The target is NADH-quinone oxidoreductase subunit C.

Target sequence: MKNLDFIPVSRRIIERFGEGSVAADDKRLMVHREHLADIALFLKEDPDLSLDYLNSITGIDHKTHFTVVYHLTSLAKKHRLTFRTDLDDRNTPSLPSVTSVWRGADFQEREIFDLMGIEFTGHPNLKRIFLWEGFPGYPLRKDWVNRDA

Starting minibinder sequence: MTKKEFIEILKSGKYNKYIKGDEEVSKEDKIKIVIIIIKHGKEEHLKKIYKKMKEEYGKGGIFDYLFEVKELYEKLKDKLDFTLDELLEELN

All structures and outcomes here are predicted, and none comes from measurement.

## Variant 1

The binder's loop residue E24 touches target T58, I60 and V69 and forms a salt bridge with R84. Its I33 meets target L115 and L140, and its I49 meets I129. Which direction does predicted binding move with E24L+I33F+I49F?

Downward, so the starting design remains the running best. No reliable bound structure emerges. Lost charge pairing or aromatic crowding could be responsible.

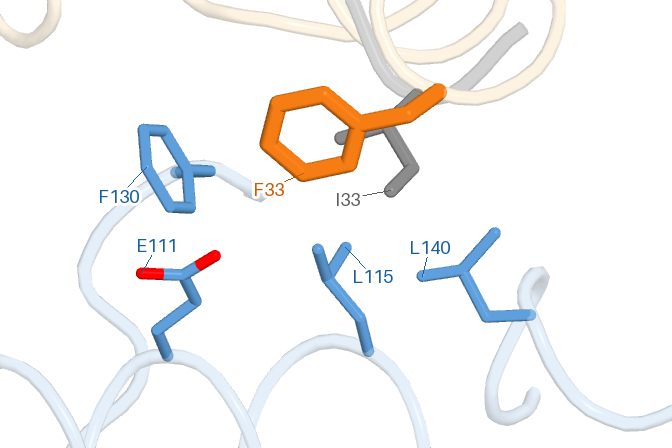
I33F is shown with the old side chain gray, the new one orange, and target E111, L115, F130 and L140 blue. Only one of the repeated predictions is pictured each time, with dashes for its possible hydrogen bonds; the description keeps to bonds found in a majority of the models.

## Variant 2

E24D shortens the binder's acidic partner for target R84. True or false: predicted binding falls below that of the running best.

False; it is about equal, and the replacement is not kept. D24 retains target R84 and I60 but loses T58 and V69, suggesting those two contacts are dispensable here.

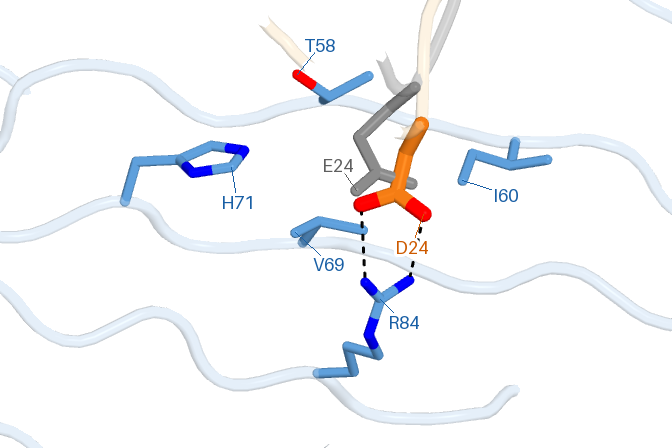
E24D is shown with target T58, I60, V69, H71 and R84.

## Variant 3

In binder helix 4, K42 rests against target W132 and H45 hydrogen-bonds to the I129 backbone. Binder N16 has no lasting contact. How would you characterise the outcome of N16D+K42E+H45Q?

Essentially unchanged predicted binding, so the running best stands. E42 still touches W132, while Q45 touches I129 and bonds to the target backbone at R128 and I129. Binder I33 loses target L115. The tolerated charge reversal suggests position 42 needs no positive charge.

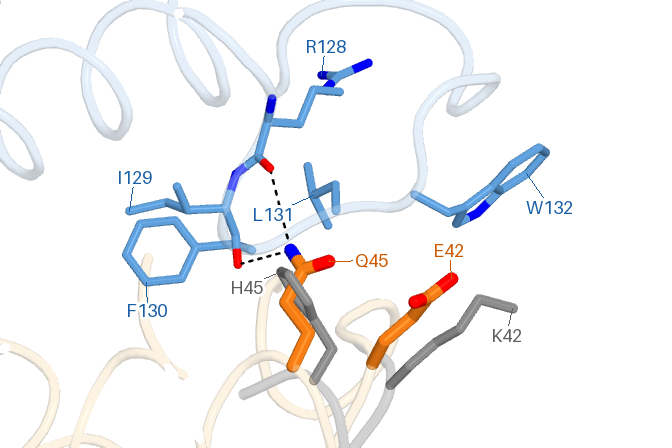
H45Q and K42E are shown with target R128 through W132.

## Variant 4

Binder L46 and I49, in helix 4, touch target F130 and I129 respectively, while L88 in helix 6 grazes target N146. In your opinion, does L46F+I49V+L88K push predicted affinity up or down?

Down, and the variant is dropped. Its placement on the target is uncertain. Reshaping the hydrophobic face may spoil the fit, but no single replacement can be blamed.

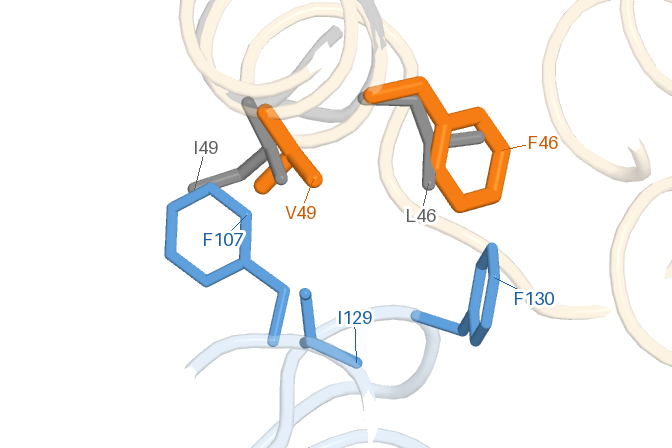
L46F and I49V are shown with target F107, I129 and F130.

## Variant 5

I37, in binder helix 3, lies against target F130. Can you explain what I37G does to binding?

It leaves predicted binding about the same and is not adopted. G37 hardly reaches F130, but binder I33 and L66 now touch that ring, perhaps compensating for the missing side chain.

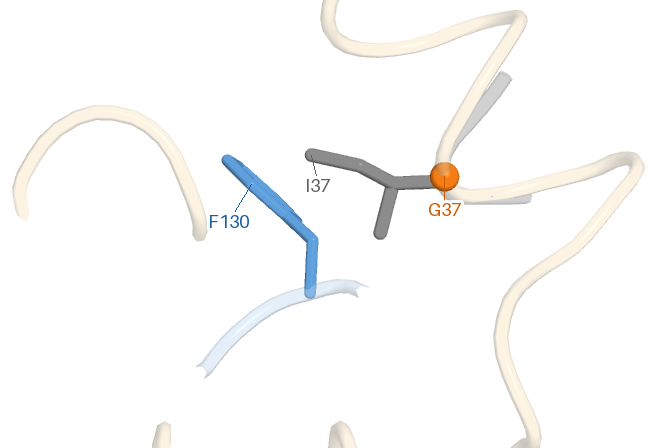
I37G is shown with target F130.

## Variant 6

K42, in binder helix 4, lies against target W132. Is K42M harmful or helpful?

Helpful, by prediction, and this becomes the running best. M42 keeps the contact, and its flexible, uncharged side chain plausibly suits the indole ring. Elsewhere, binder E24 gains a hydrogen bond to target H71, binder K32 bonds to the P139 backbone, and binder D29 meets L140. Binder I37 and H40 lose their packing against F130 and F135 respectively.

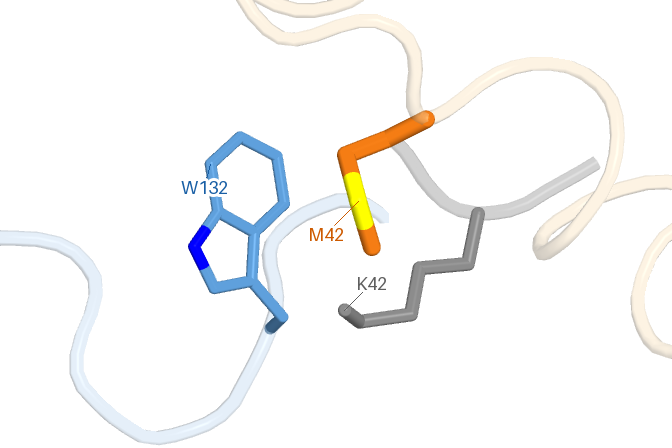
K42M is shown with target W132.

## Variant 7

H40, in binder helix 3, now touches target W132. Which direction does predicted binding move with H40I?

Sharply downward, so H40 stays. There is no dependable model of the complex, but histidine's flat, polar ring may fit where a branched hydrocarbon cannot.

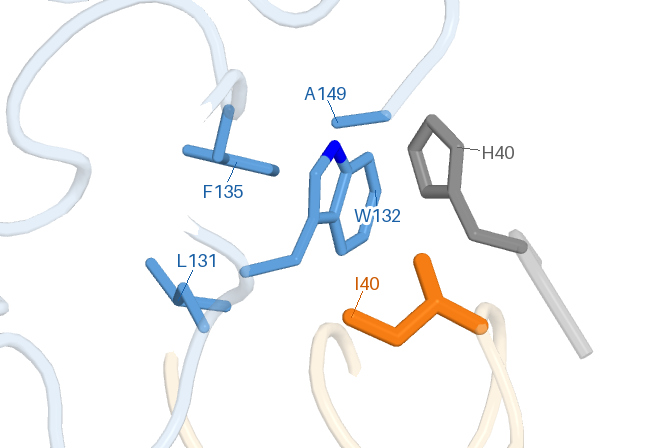
H40I is shown with target L131, W132, F135 and A149.

## Variant 8

K39, in binder helix 3, hydrogen-bonds to target N146. True or false: with K39F, predicted binding falls below that of the running best.

True, by a wide margin, so K39 stays. The new contacts cannot be established. Phenylalanine cannot make that hydrogen bond, and its bulk probably suits this polar target loop poorly.

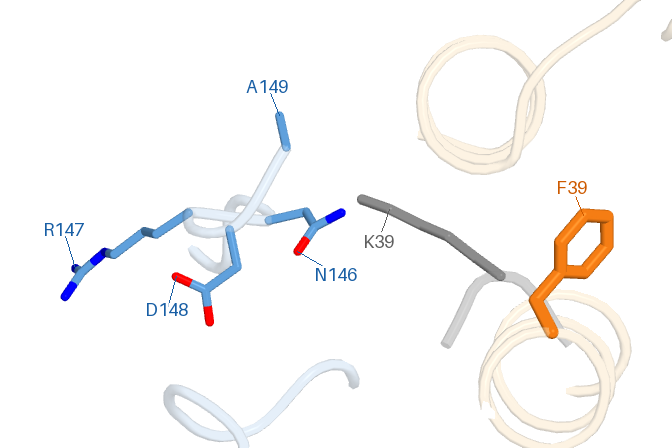
K39F is shown with target N146, R147, D148 and A149.

## Variant 9

I33, in binder helix 3, nestles against target L115, P139 and L140. How would you characterise the outcome of I33L?

Impaired predicted binding, so I33 stays. L33 keeps only L115, and hydrogen bonds vanish from binder E24 to target H71 and from binder N92 to the W144 backbone. The two side chains are equal in size, so branching seems to matter.

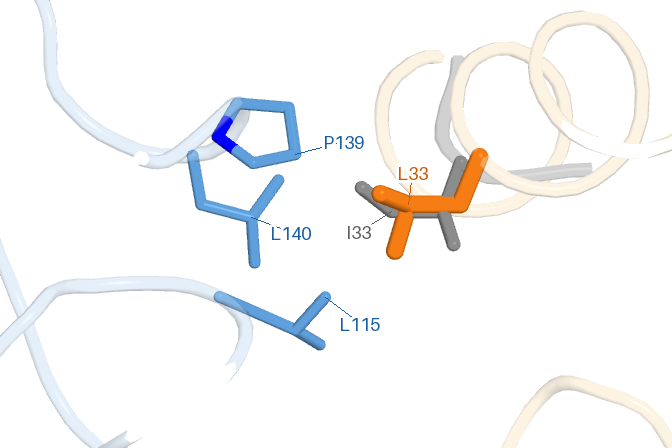
I33L is shown with target L115, P139 and L140.

## Variant 10

Binder I37 now only brushes target F130 and L131. Binder F63, in helix 5, touches F130, and binder L88 touches N146. Would you expect I37V+F63Y+L88V to push affinity up or down?

Up, greatly, in the prediction, and all three enter the running best. V37 and Y63 sit against F130, and V88 touches W144 and N146. Binder I33 also reaches F130, and binder E89 hydrogen-bonds to N146. Smaller side chains may allow closer seating, though this variant alone cannot divide the credit.

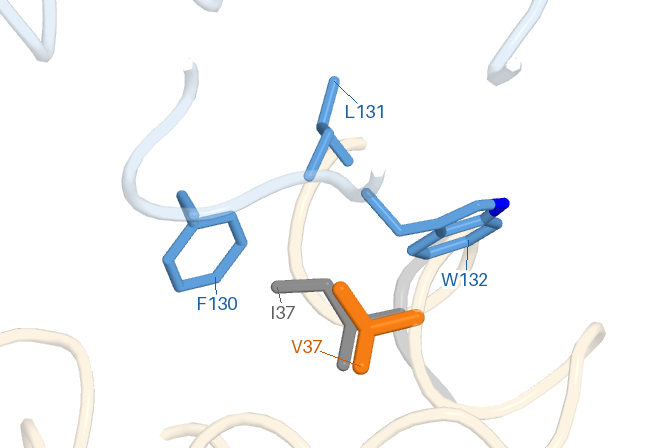
I37V is shown with target F130, L131 and W132.

## Variant 11

Binder V37 sits against target F130. Can you explain what V37I does to binding?

It impairs predicted binding, so V37 stays. I37 still touches F130, but binder I33 no longer does. The extra carbon may obstruct its neighbour's packing, apparently outweighing the relief of a like-charge approach between binder D85 and target D148.

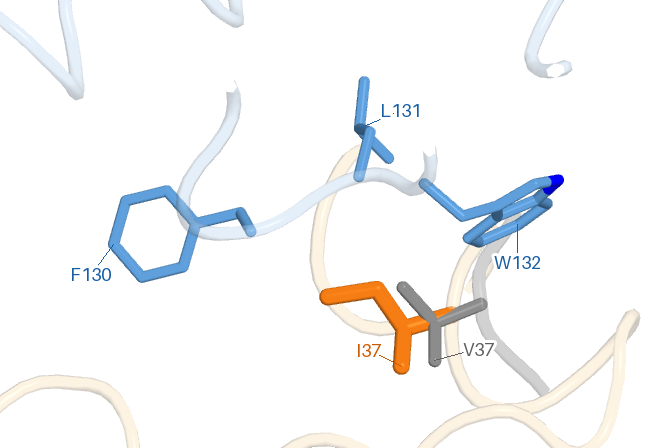
V37I is shown with target F130, L131 and W132.

## Variant 12

E56, in binder helix 4, pairs with target R103 in the starting design but has no stable contact in the running best. Is E56F harmful or helpful?

Helpful, the prediction suggests, and it is carried forward. F56 lies against R103, G104 and F107 on a target helix, probably burying surface that glutamate leaves exposed. Binder H40 gains a hydrogen bond to D148, binder Y57 gains one to the G104 backbone, and binder D85 no longer sits near D148.

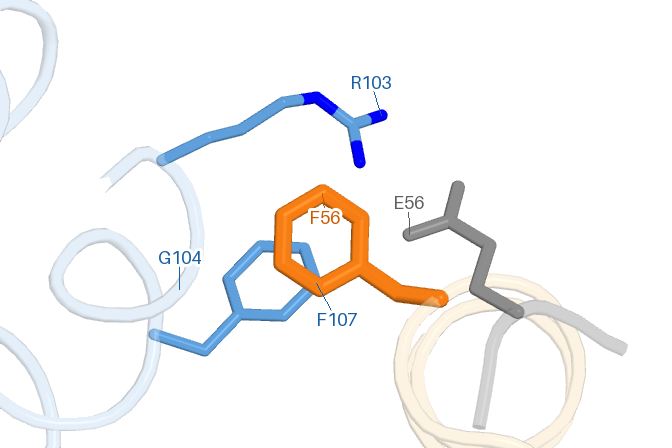
E56F is shown with target R103, G104 and F107, with the old binder laid onto the new pose.

## Variant 13

With F56 in place, binder V37 still touches target F130. Which direction does predicted binding move with V37I now?

Steeply downward, so V37 remains. I37 keeps F130, but binder I33 trades F130 for P139, and binder Y57 loses its bond to G104. The repeated loss of I33's contact supports the idea that isoleucine crowds this site.

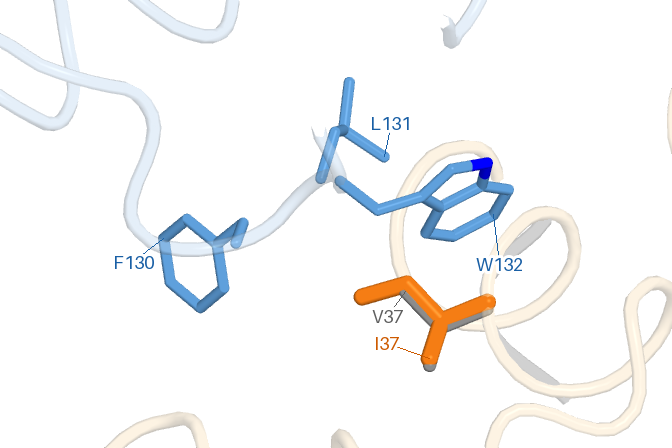
V37I is shown with target F130, L131 and W132.

## Variant 14

Y63, in binder helix 5, rests on target F130. True or false: with Y63F, predicted binding falls below that of the running best.

True, so Y63 stays. F63 still touches F130, and binder I33 and I49 gain target P139 and F107 respectively. However, binder H40 loses its bond to D148, binder H45 leaves W132, and binder D85 again approaches the like-charged D148. The hydroxyl has no evident target partner, so its benefit may be indirect.

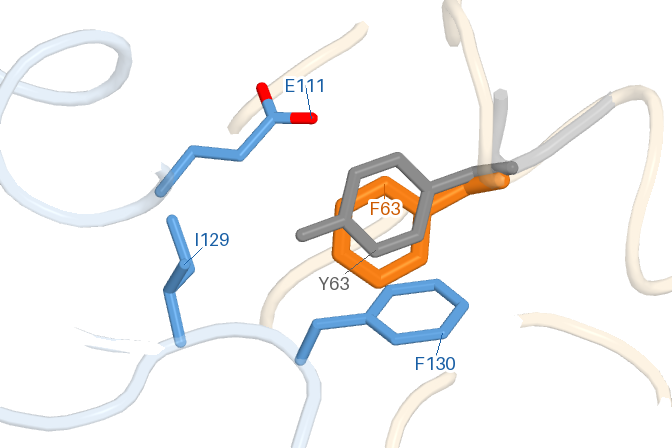
Y63F is shown with target E111, I129 and F130.

## Variant 15

Binder loop residue D22 touches and hydrogen-bonds to target T58. Binder H40 touches W132 and bonds to D148, while binder E68 has no lasting contact. How would you characterise the outcome of D22N+H40F+E68I?

Greatly impaired predicted binding, so the running best stands. N22 keeps only the hydrogen bond, and I68 finds no steady partner. F40 touches W132, F135 and A149 but cannot bond to D148, which binder D85 now approaches. Binder F56 loses G104, and Y57 its bond there. Given H40I, losing histidine is a likely cause, though it is not isolated here.

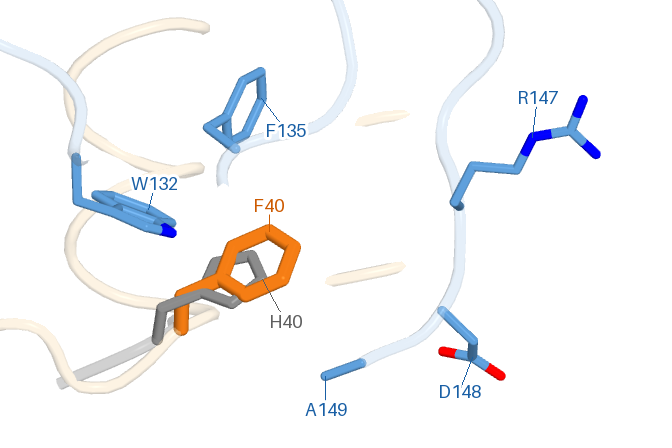
H40F is shown with target W132, F135, R147, D148 and A149.

## What this target wants

The overall best carries I37V+K42M+E56F+F63Y+L88V and is predicted to bind far better than the starting design.

Final sequence: MTKKEFIEILKSGKYNKYIKGDEEVSKEDKIKIVIIVIKHGMEEHLKKIYKKMKEFYGKGGIYDYLFEVKELYEKLKDKLDFTLDELVEELN

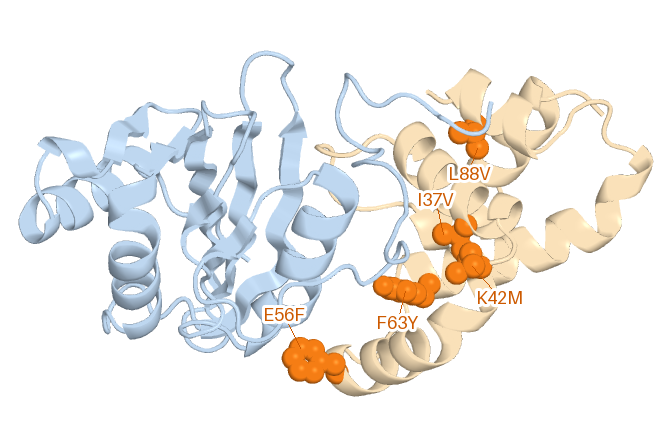
The final complex is shown with the target pale blue, the binder pale orange, and side chains that differ from the start as orange spheres.

The predictions favor a closely fitted hydrophobic surface around target I129 and F130, built from binder I33, V37, L46, I49, I62 and Y63. Small differences count: isoleucine is preferred to leucine at 33, valine to isoleucine at 37, and tyrosine to phenylalanine at 63. Around this core, they favor methionine at 42 against target W132 and an aromatic ring at 56 against F107. Valine at 88 fits beside target W144, though its separate contribution is unknown.

They also favor keeping binder K39 and H40 as polar partners for target N146 and D148, while position 24 tolerates either acidic residue. They discourage hydrophobic replacements at 39 and 40 and, less certainly, added bulk in the core.